A tyrosine on a loop of the target, a TfoX N-terminal domain-containing protein, meets both CDR1 and CDR3 of the starting nanobody. Around it lies a surface rich in methionines and aromatic rings. All structures and binding effects described here are computed, not measured.

Target sequence: MPAPLPDYVTHSVELLSPLGAVRILRMFGGFGLYVDDVFMALVANEQLYLKADDTTRGRFEAAGCRPFVYEGGSKTVTMSYWTAPDDALESPALMLPWARLAFEAGLRARAAKTRTKRPPTRGKSSS

Starting nanobody: QVQLVESGGGLVQPGRSLRLSCAASGYEIDAFSTAWYRQAPGKQRELVASITDGGSTNYADSVKGRFTISRDNGKNTVYLQMNSLKPEDTAVYYCNVRWVNYWGQGTQVTVSS

Predicted complex (target, then binder):
């Protein structure tokens, strides 16, 4: 039988659920989280991390949140994902302002990719 | 379903170039850090180059100035441009998603006269 999701993953899903439909990306050592098909969070080392970018990073820093850091071979690697304040782990309502920042960062990242993939102009045919 | 597919390996003479590709499917390549590792016969797998989700890069000392990691988010692909190849670069090269330790099947690079 497939193993059930760990409690810390199901708790993370519950915290994000007011924002939209949560989809889990299972990886070998962790979990990625989509909300309404926007990638915006990951779960690693039993901890939820929220996507940030240049627009939002300062808010996480000012609140004393910590960035995702992992050991990759001989070097420490920092990714642009941050914890929420500890009290946000208490309820979806307290998490929601932070989850919105992550969702917005995910939307900006998706929008940047769509601009680079813009299809050729096709509006000239009028048969 | 997550997949990583390496390509671009081959047999080349010293001093030549190759470009390796790591094409991802099932997720957005810029969501995670991606790295190239290599393993020569009888040796441990070693980090060659990495690129973070935000685009920051890092290189092993043995390849600095010769190898360049890059990413094309539109093609969902990470590349390793390998210039000035040496016989010591001969190895199987693996693409890896760093934080989850997920690996592709590898592509062989052989540098020999």

Numbering runs sequentially along each chain, with no antibody scheme. The loop tyrosine is target Y70, which initially contacts binder S33, R98 and W99. Each trial modifies the current lead, the best design so far.

## Trial 1: S33V/Y102H

Scoring S33V/Y102H suggests better predicted binding than the starting design. In CDR1, S33 hydrogen-bonds to target Y70, whereas valine rests against target Y70 and M79. Binder F32 also gains contact with M79. Position 102 in CDR3 has no steady contact before or after, so nonpolar packing is the likelier explanation, though neither replacement is tested alone. Both carry forward.

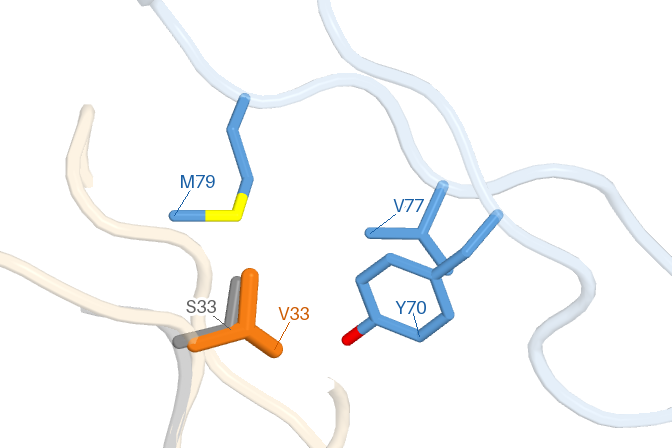
S33V beside target Y70, V77 and M79, with the old side chain gray, the new one orange and target residues blue. Dashes in these pictures mark polar contacts in a single prediction; only those that persist from model to model count as bonds in the text.

## Trial 2: Y27R

Y27R on the target: a large predicted impairment. The CDR1 tyrosine only grazes target L25 and Y34, yet the arginine variant cannot be placed reliably. Such light contacts do not explain the loss; the ring may help shape its own loop. Y27 stays.

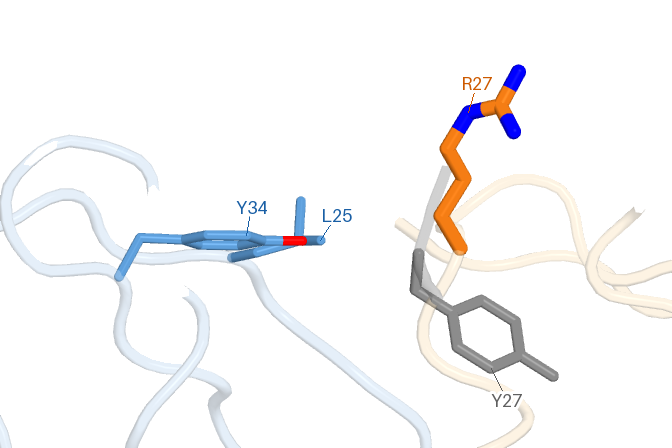
Y27R near target L25 and Y34.

## Trial 3: E28M/W99T

Against the current lead, E28M/W99T is predicted to bind far worse. E28 in CDR1 hydrogen-bonds to target Y34, and W99 in CDR3 lies against target G30, L42, A44, F68 and Y70. The variant has no dependable binding geometry. Threonine probably cannot cover that broad nonpolar patch, but E28M may share the blame. Neither is kept.

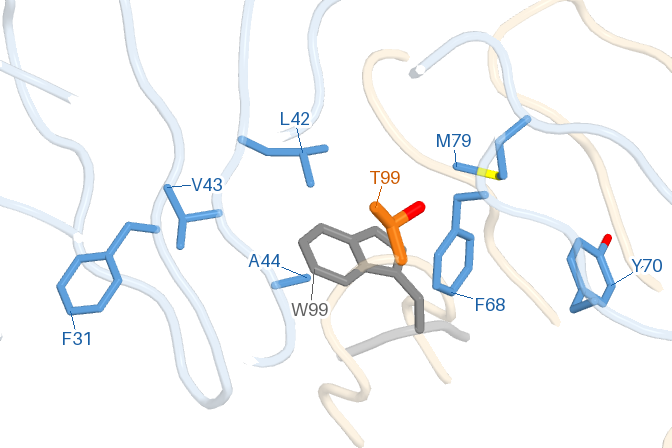
W99T among target L42, A44, F68 and Y70.

## Trial 4: D53L

Modelling D53L suggests much poorer binding. D53 in CDR2 sits along target M79, S80 and Y81 and hydrogen-bonds to the S80 backbone. Leucine is similar in shape, but its side chain cannot form that bond, which may be why no convincing complex emerges. D53 stays.

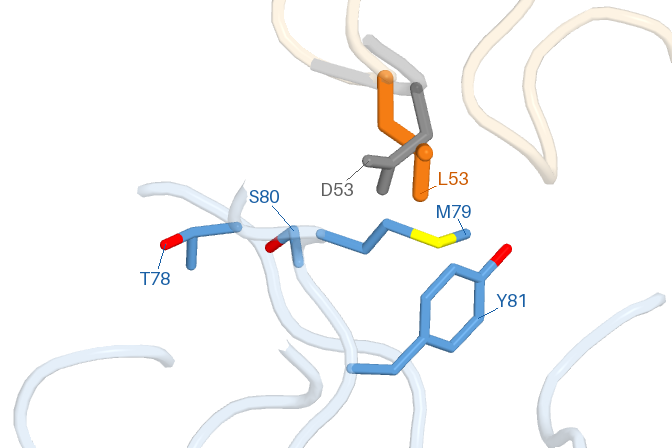
D53L laid onto the earlier design's pose, beside target M79, S80 and Y81.

## Trial 5: D53I

For D53I, the prediction is a severe impairment. Isoleucine branches closer to the main chain than leucine but likewise offers the target S80 backbone no polar partner, and the binder's placement is again uncertain. The current lead is unchanged.

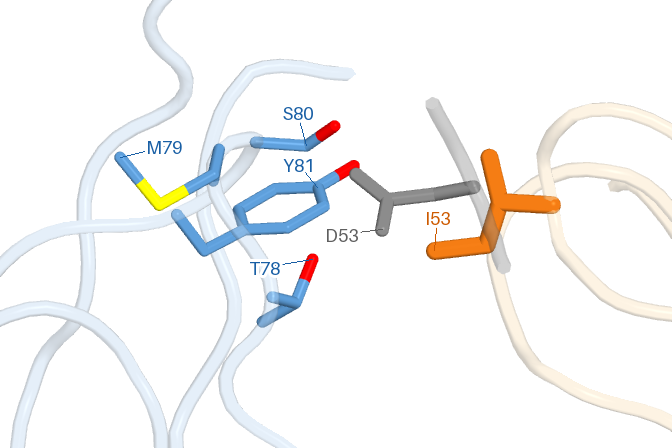
D53I beside target T78, M79, S80 and Y81.

## Trial 6: V97P

Compared with the current lead, V97P has worse computed binding. V97 in CDR3 just brushes target M27. Proline instead meets target F28, as do binder framework residues V2 and L4, but binder V100 loses target M27 and binder E28 loses its packing against target Y34. Proline restricts the backbone and may shift the loop at a cost the new contacts do not repay. It is dropped.

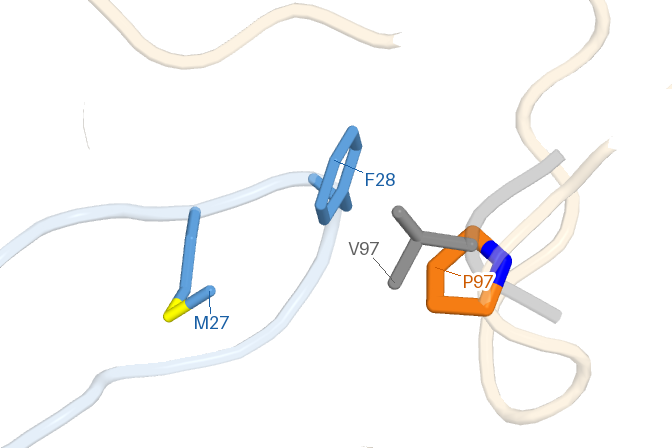
V97P near target M27 and F28.

## Trial 7: A31Y

Scoring A31Y points to better predicted binding. This CDR1 position keeps its contact with target F39 and its backbone hydrogen bond to target Y81, while the new tyrosine lies against target Y34 and hydrogen-bonds to it. Binder E28 leaves Y34 for a salt bridge with target K113. Further away, binder L47 reaches target G72, and binder R98 bonds to the target E71 backbone. A ring with a polar tip seems well suited to this aromatic patch. A31Y carries forward.

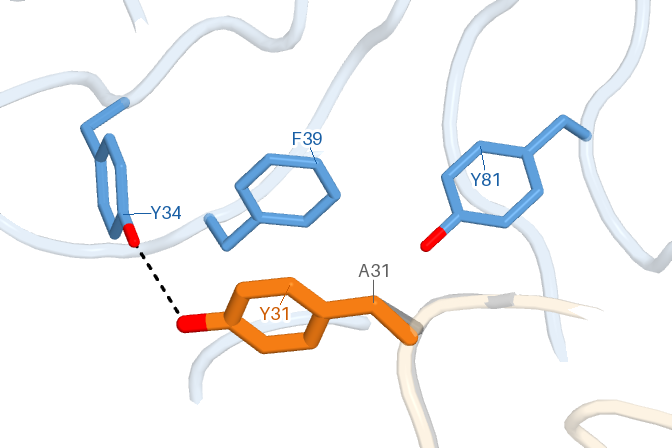
A31Y with target Y34, F39 and Y81.

## Trial 8: W99Y

W99Y on the target: a predicted impairment. Tyrosine retains much of the tryptophan's footprint and adds hydrogen bonds to the backbone of target F31 and V43, but gives up packing against target F31 and M79. Binder V33 and D53 also lose M79. Nonpolar coverage appears to matter more here than extra hydrogen bonds, and W99 stays.

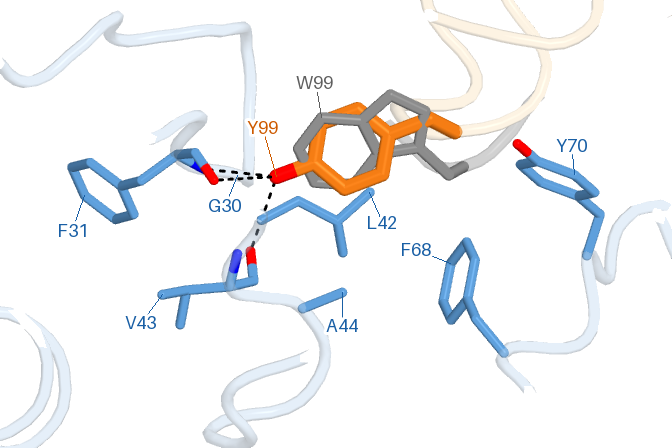
W99Y among target F31, L42, V43, A44 and F68.

## Trial 9: G26A/V100I

Relative to the current lead, G26A/V100I is expected to bind far worse. Position 26 in CDR1 still skims target L25, and position 100 in CDR3 still meets target M27 and G29. Binder W99 trades target F31 for Y70, and binder R98 loses its bond to target E71. These modest shifts do not account for the drop. Glycine may allow a backbone shape that alanine resists, but the pair is never separated. Both are discarded.

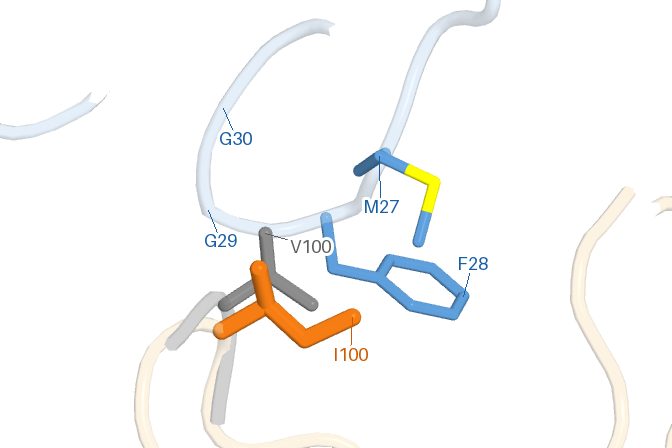
V100I beside target M27, F28 and G29.

## Trial 10: F32L/D53N

Modelling F32L/D53N suggests far poorer binding. In the current lead, F32 of CDR1 nestles among target M27, F39, L42 and M79, while D53 holds the target S80 backbone. The variant finds no trustworthy placement. Leucine may underfill the hydrophobic space, and neutral asparagine may be a weaker hydrogen-bond acceptor than aspartate. Either could be responsible, and neither is kept.

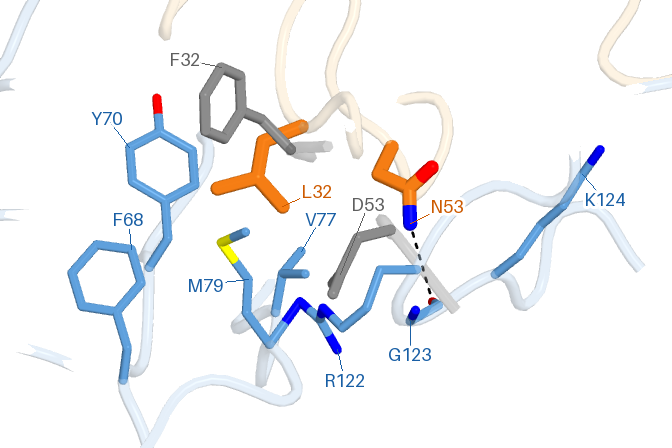
F32L/D53N with target F68, Y70, V77 and M79.

## Trial 11: V100W/N101Q

For V100W/N101Q, the prediction is an improvement. V100 contacts target M27 and G29, whereas tryptophan covers M27 and F28, plausibly a good match for a broad ring. Its CDR3 neighbour goes from no steady contact to a light touch on target F28 and G29. Binder W99 regains target Y70, although some contacts lapse, including binder R98 to target E71. The contacts hint at W100 as the cause without isolating it. Both replacements carry forward.

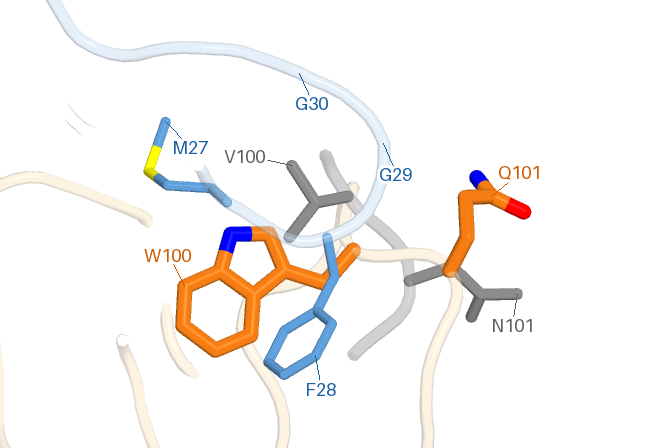
V100W/N101Q along target M27, F28, G29 and G30.

## Trial 12: Y27F/Q101D

Set against the current lead, Y27F/Q101D has far worse predicted binding. Y27 grazes target L25, while phenylalanine settles against target M27; position 101 remains peripheral. Binder W100 gains a hydrogen bond to the target F28 backbone, but binder Y31 loses both its bond and its packing with target Y34. That loss may explain the result, whether the missing hydroxyl or the new charge triggers it. Neither replacement is kept.

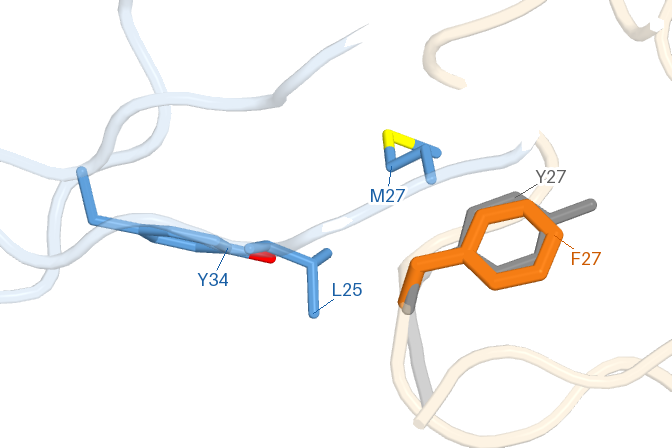
Y27F near target L25, M27 and Y34.

## Trial 13: R98E

Scoring R98E indicates poorer predicted binding. Both side chains lean on target Y70 from CDR3, but with glutamate, binder V2 loses target L25 and F28, and binder F32 loses target L42. A negative charge near target E71 may be unfavorable, although the contacts do not establish this. R98 stays.

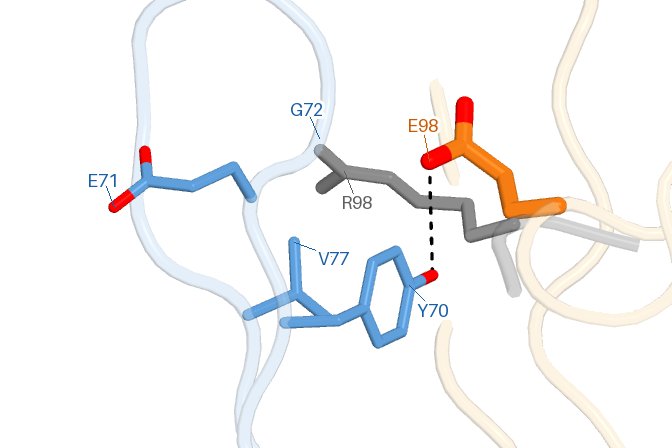
R98E beside target Y70, E71 and G72.

## Trial 14: D53S

D53S on the target: a major predicted impairment, with no reliable bound arrangement. Serine can hydrogen-bond, but it is shorter than aspartate and uncharged, so it may fail to hold the target S80 backbone. Polarity alone seems insufficient, and D53 stays.

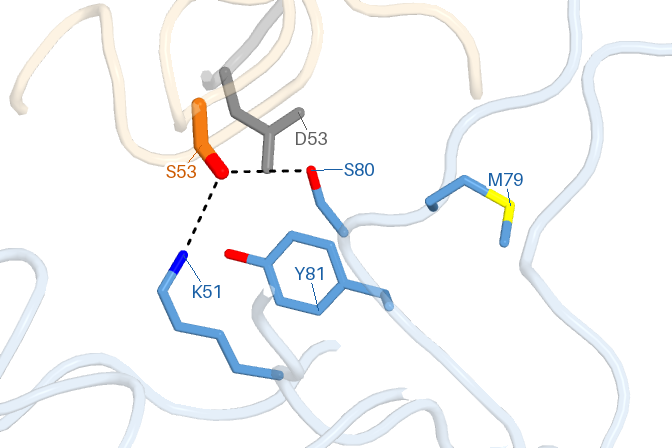
D53S with target K51, M79, S80 and Y81.

## Trial 15: F32Y

Next to the current lead, F32Y is computed to bind far worse. The phenylalanine is surrounded by nonpolar target M27, F39, L42 and M79, and the tyrosine variant yields no credible complex. The added hydroxyl probably lacks room or a polar partner. F32 stays.

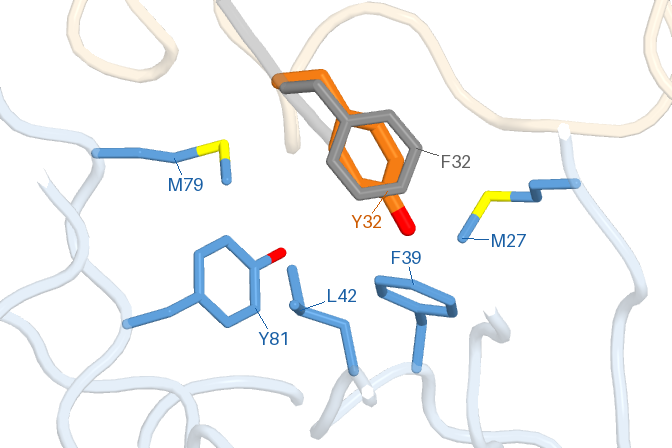
F32Y laid onto the earlier design's pose, among target M27, F39, L42 and M79.

## Trial 16: Y31V

Modelling Y31V suggests much weaker binding. Valine preserves the contact with target F39 and the backbone bond to target Y81 but does not reach target Y34. Binder E28 returns to Y34 and abandons its salt bridge with target K113. This resembles the earlier alanine arrangement, supporting the inference that tyrosine's reach matters. Y31 stays.

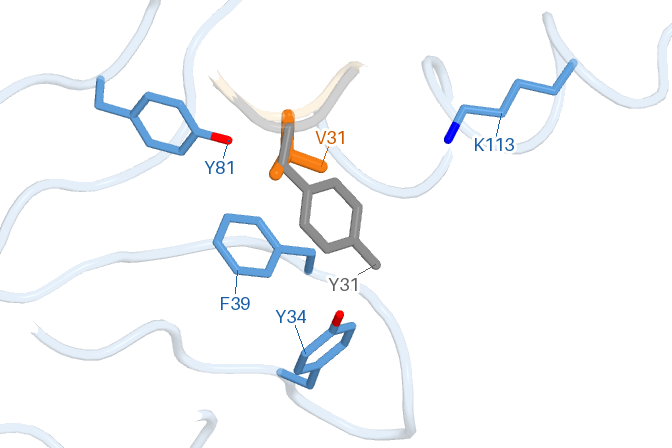
Y31V with target Y34, F39, Y81 and K113.

## The resulting design

The best design overall carries A31Y/S33V/V100W/N101Q/Y102H. It is predicted to bind far better than the start, and its interface is modelled with confidence.

Final nanobody: QVQLVESGGGLVQPGRSLRLSCAASGYEIDYFVTAWYRQAPGKQRELVASITDGGSTNYADSVKGRFTISRDNGKNTVYLQMNSLKPEDTAVYYCNVRWWQHWGQGTQVTVSS

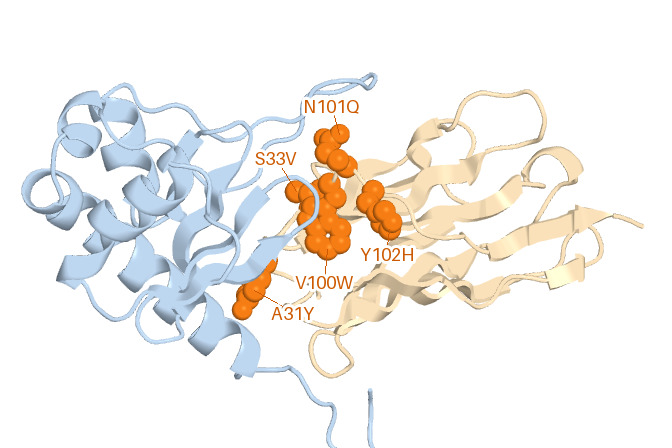
The whole final complex, with the target pale blue, the binder pale orange and side chains that differ from the start as orange spheres.

## What this target wants

The predictions favor aromatic side chains over the target's nonpolar surface: binder F32 among target M27, F39, L42 and M79, binder W99 against target A44, F68, Y70 and M79, and binder Y31 reaching target Y34. They also favor a small nonpolar residue at binder 33 and a broad ring at binder 100, though V33 and W100 each arrive with a second replacement.

Acidic side chains supply the main polar anchors. Binder D53 holds the target S80 backbone, and binder E28 and D30 pair with target K113.

The predictions argue against leucine, isoleucine or serine at binder 53, a hydroxyl on the ring at 32, smaller residues at 31 or 99, proline at 97 and glutamate at 98. Binder G26 and Y27 also deserve caution: they make little contact with the target, yet every variant that alters either, alone or in a pair, is predicted to bind far worse.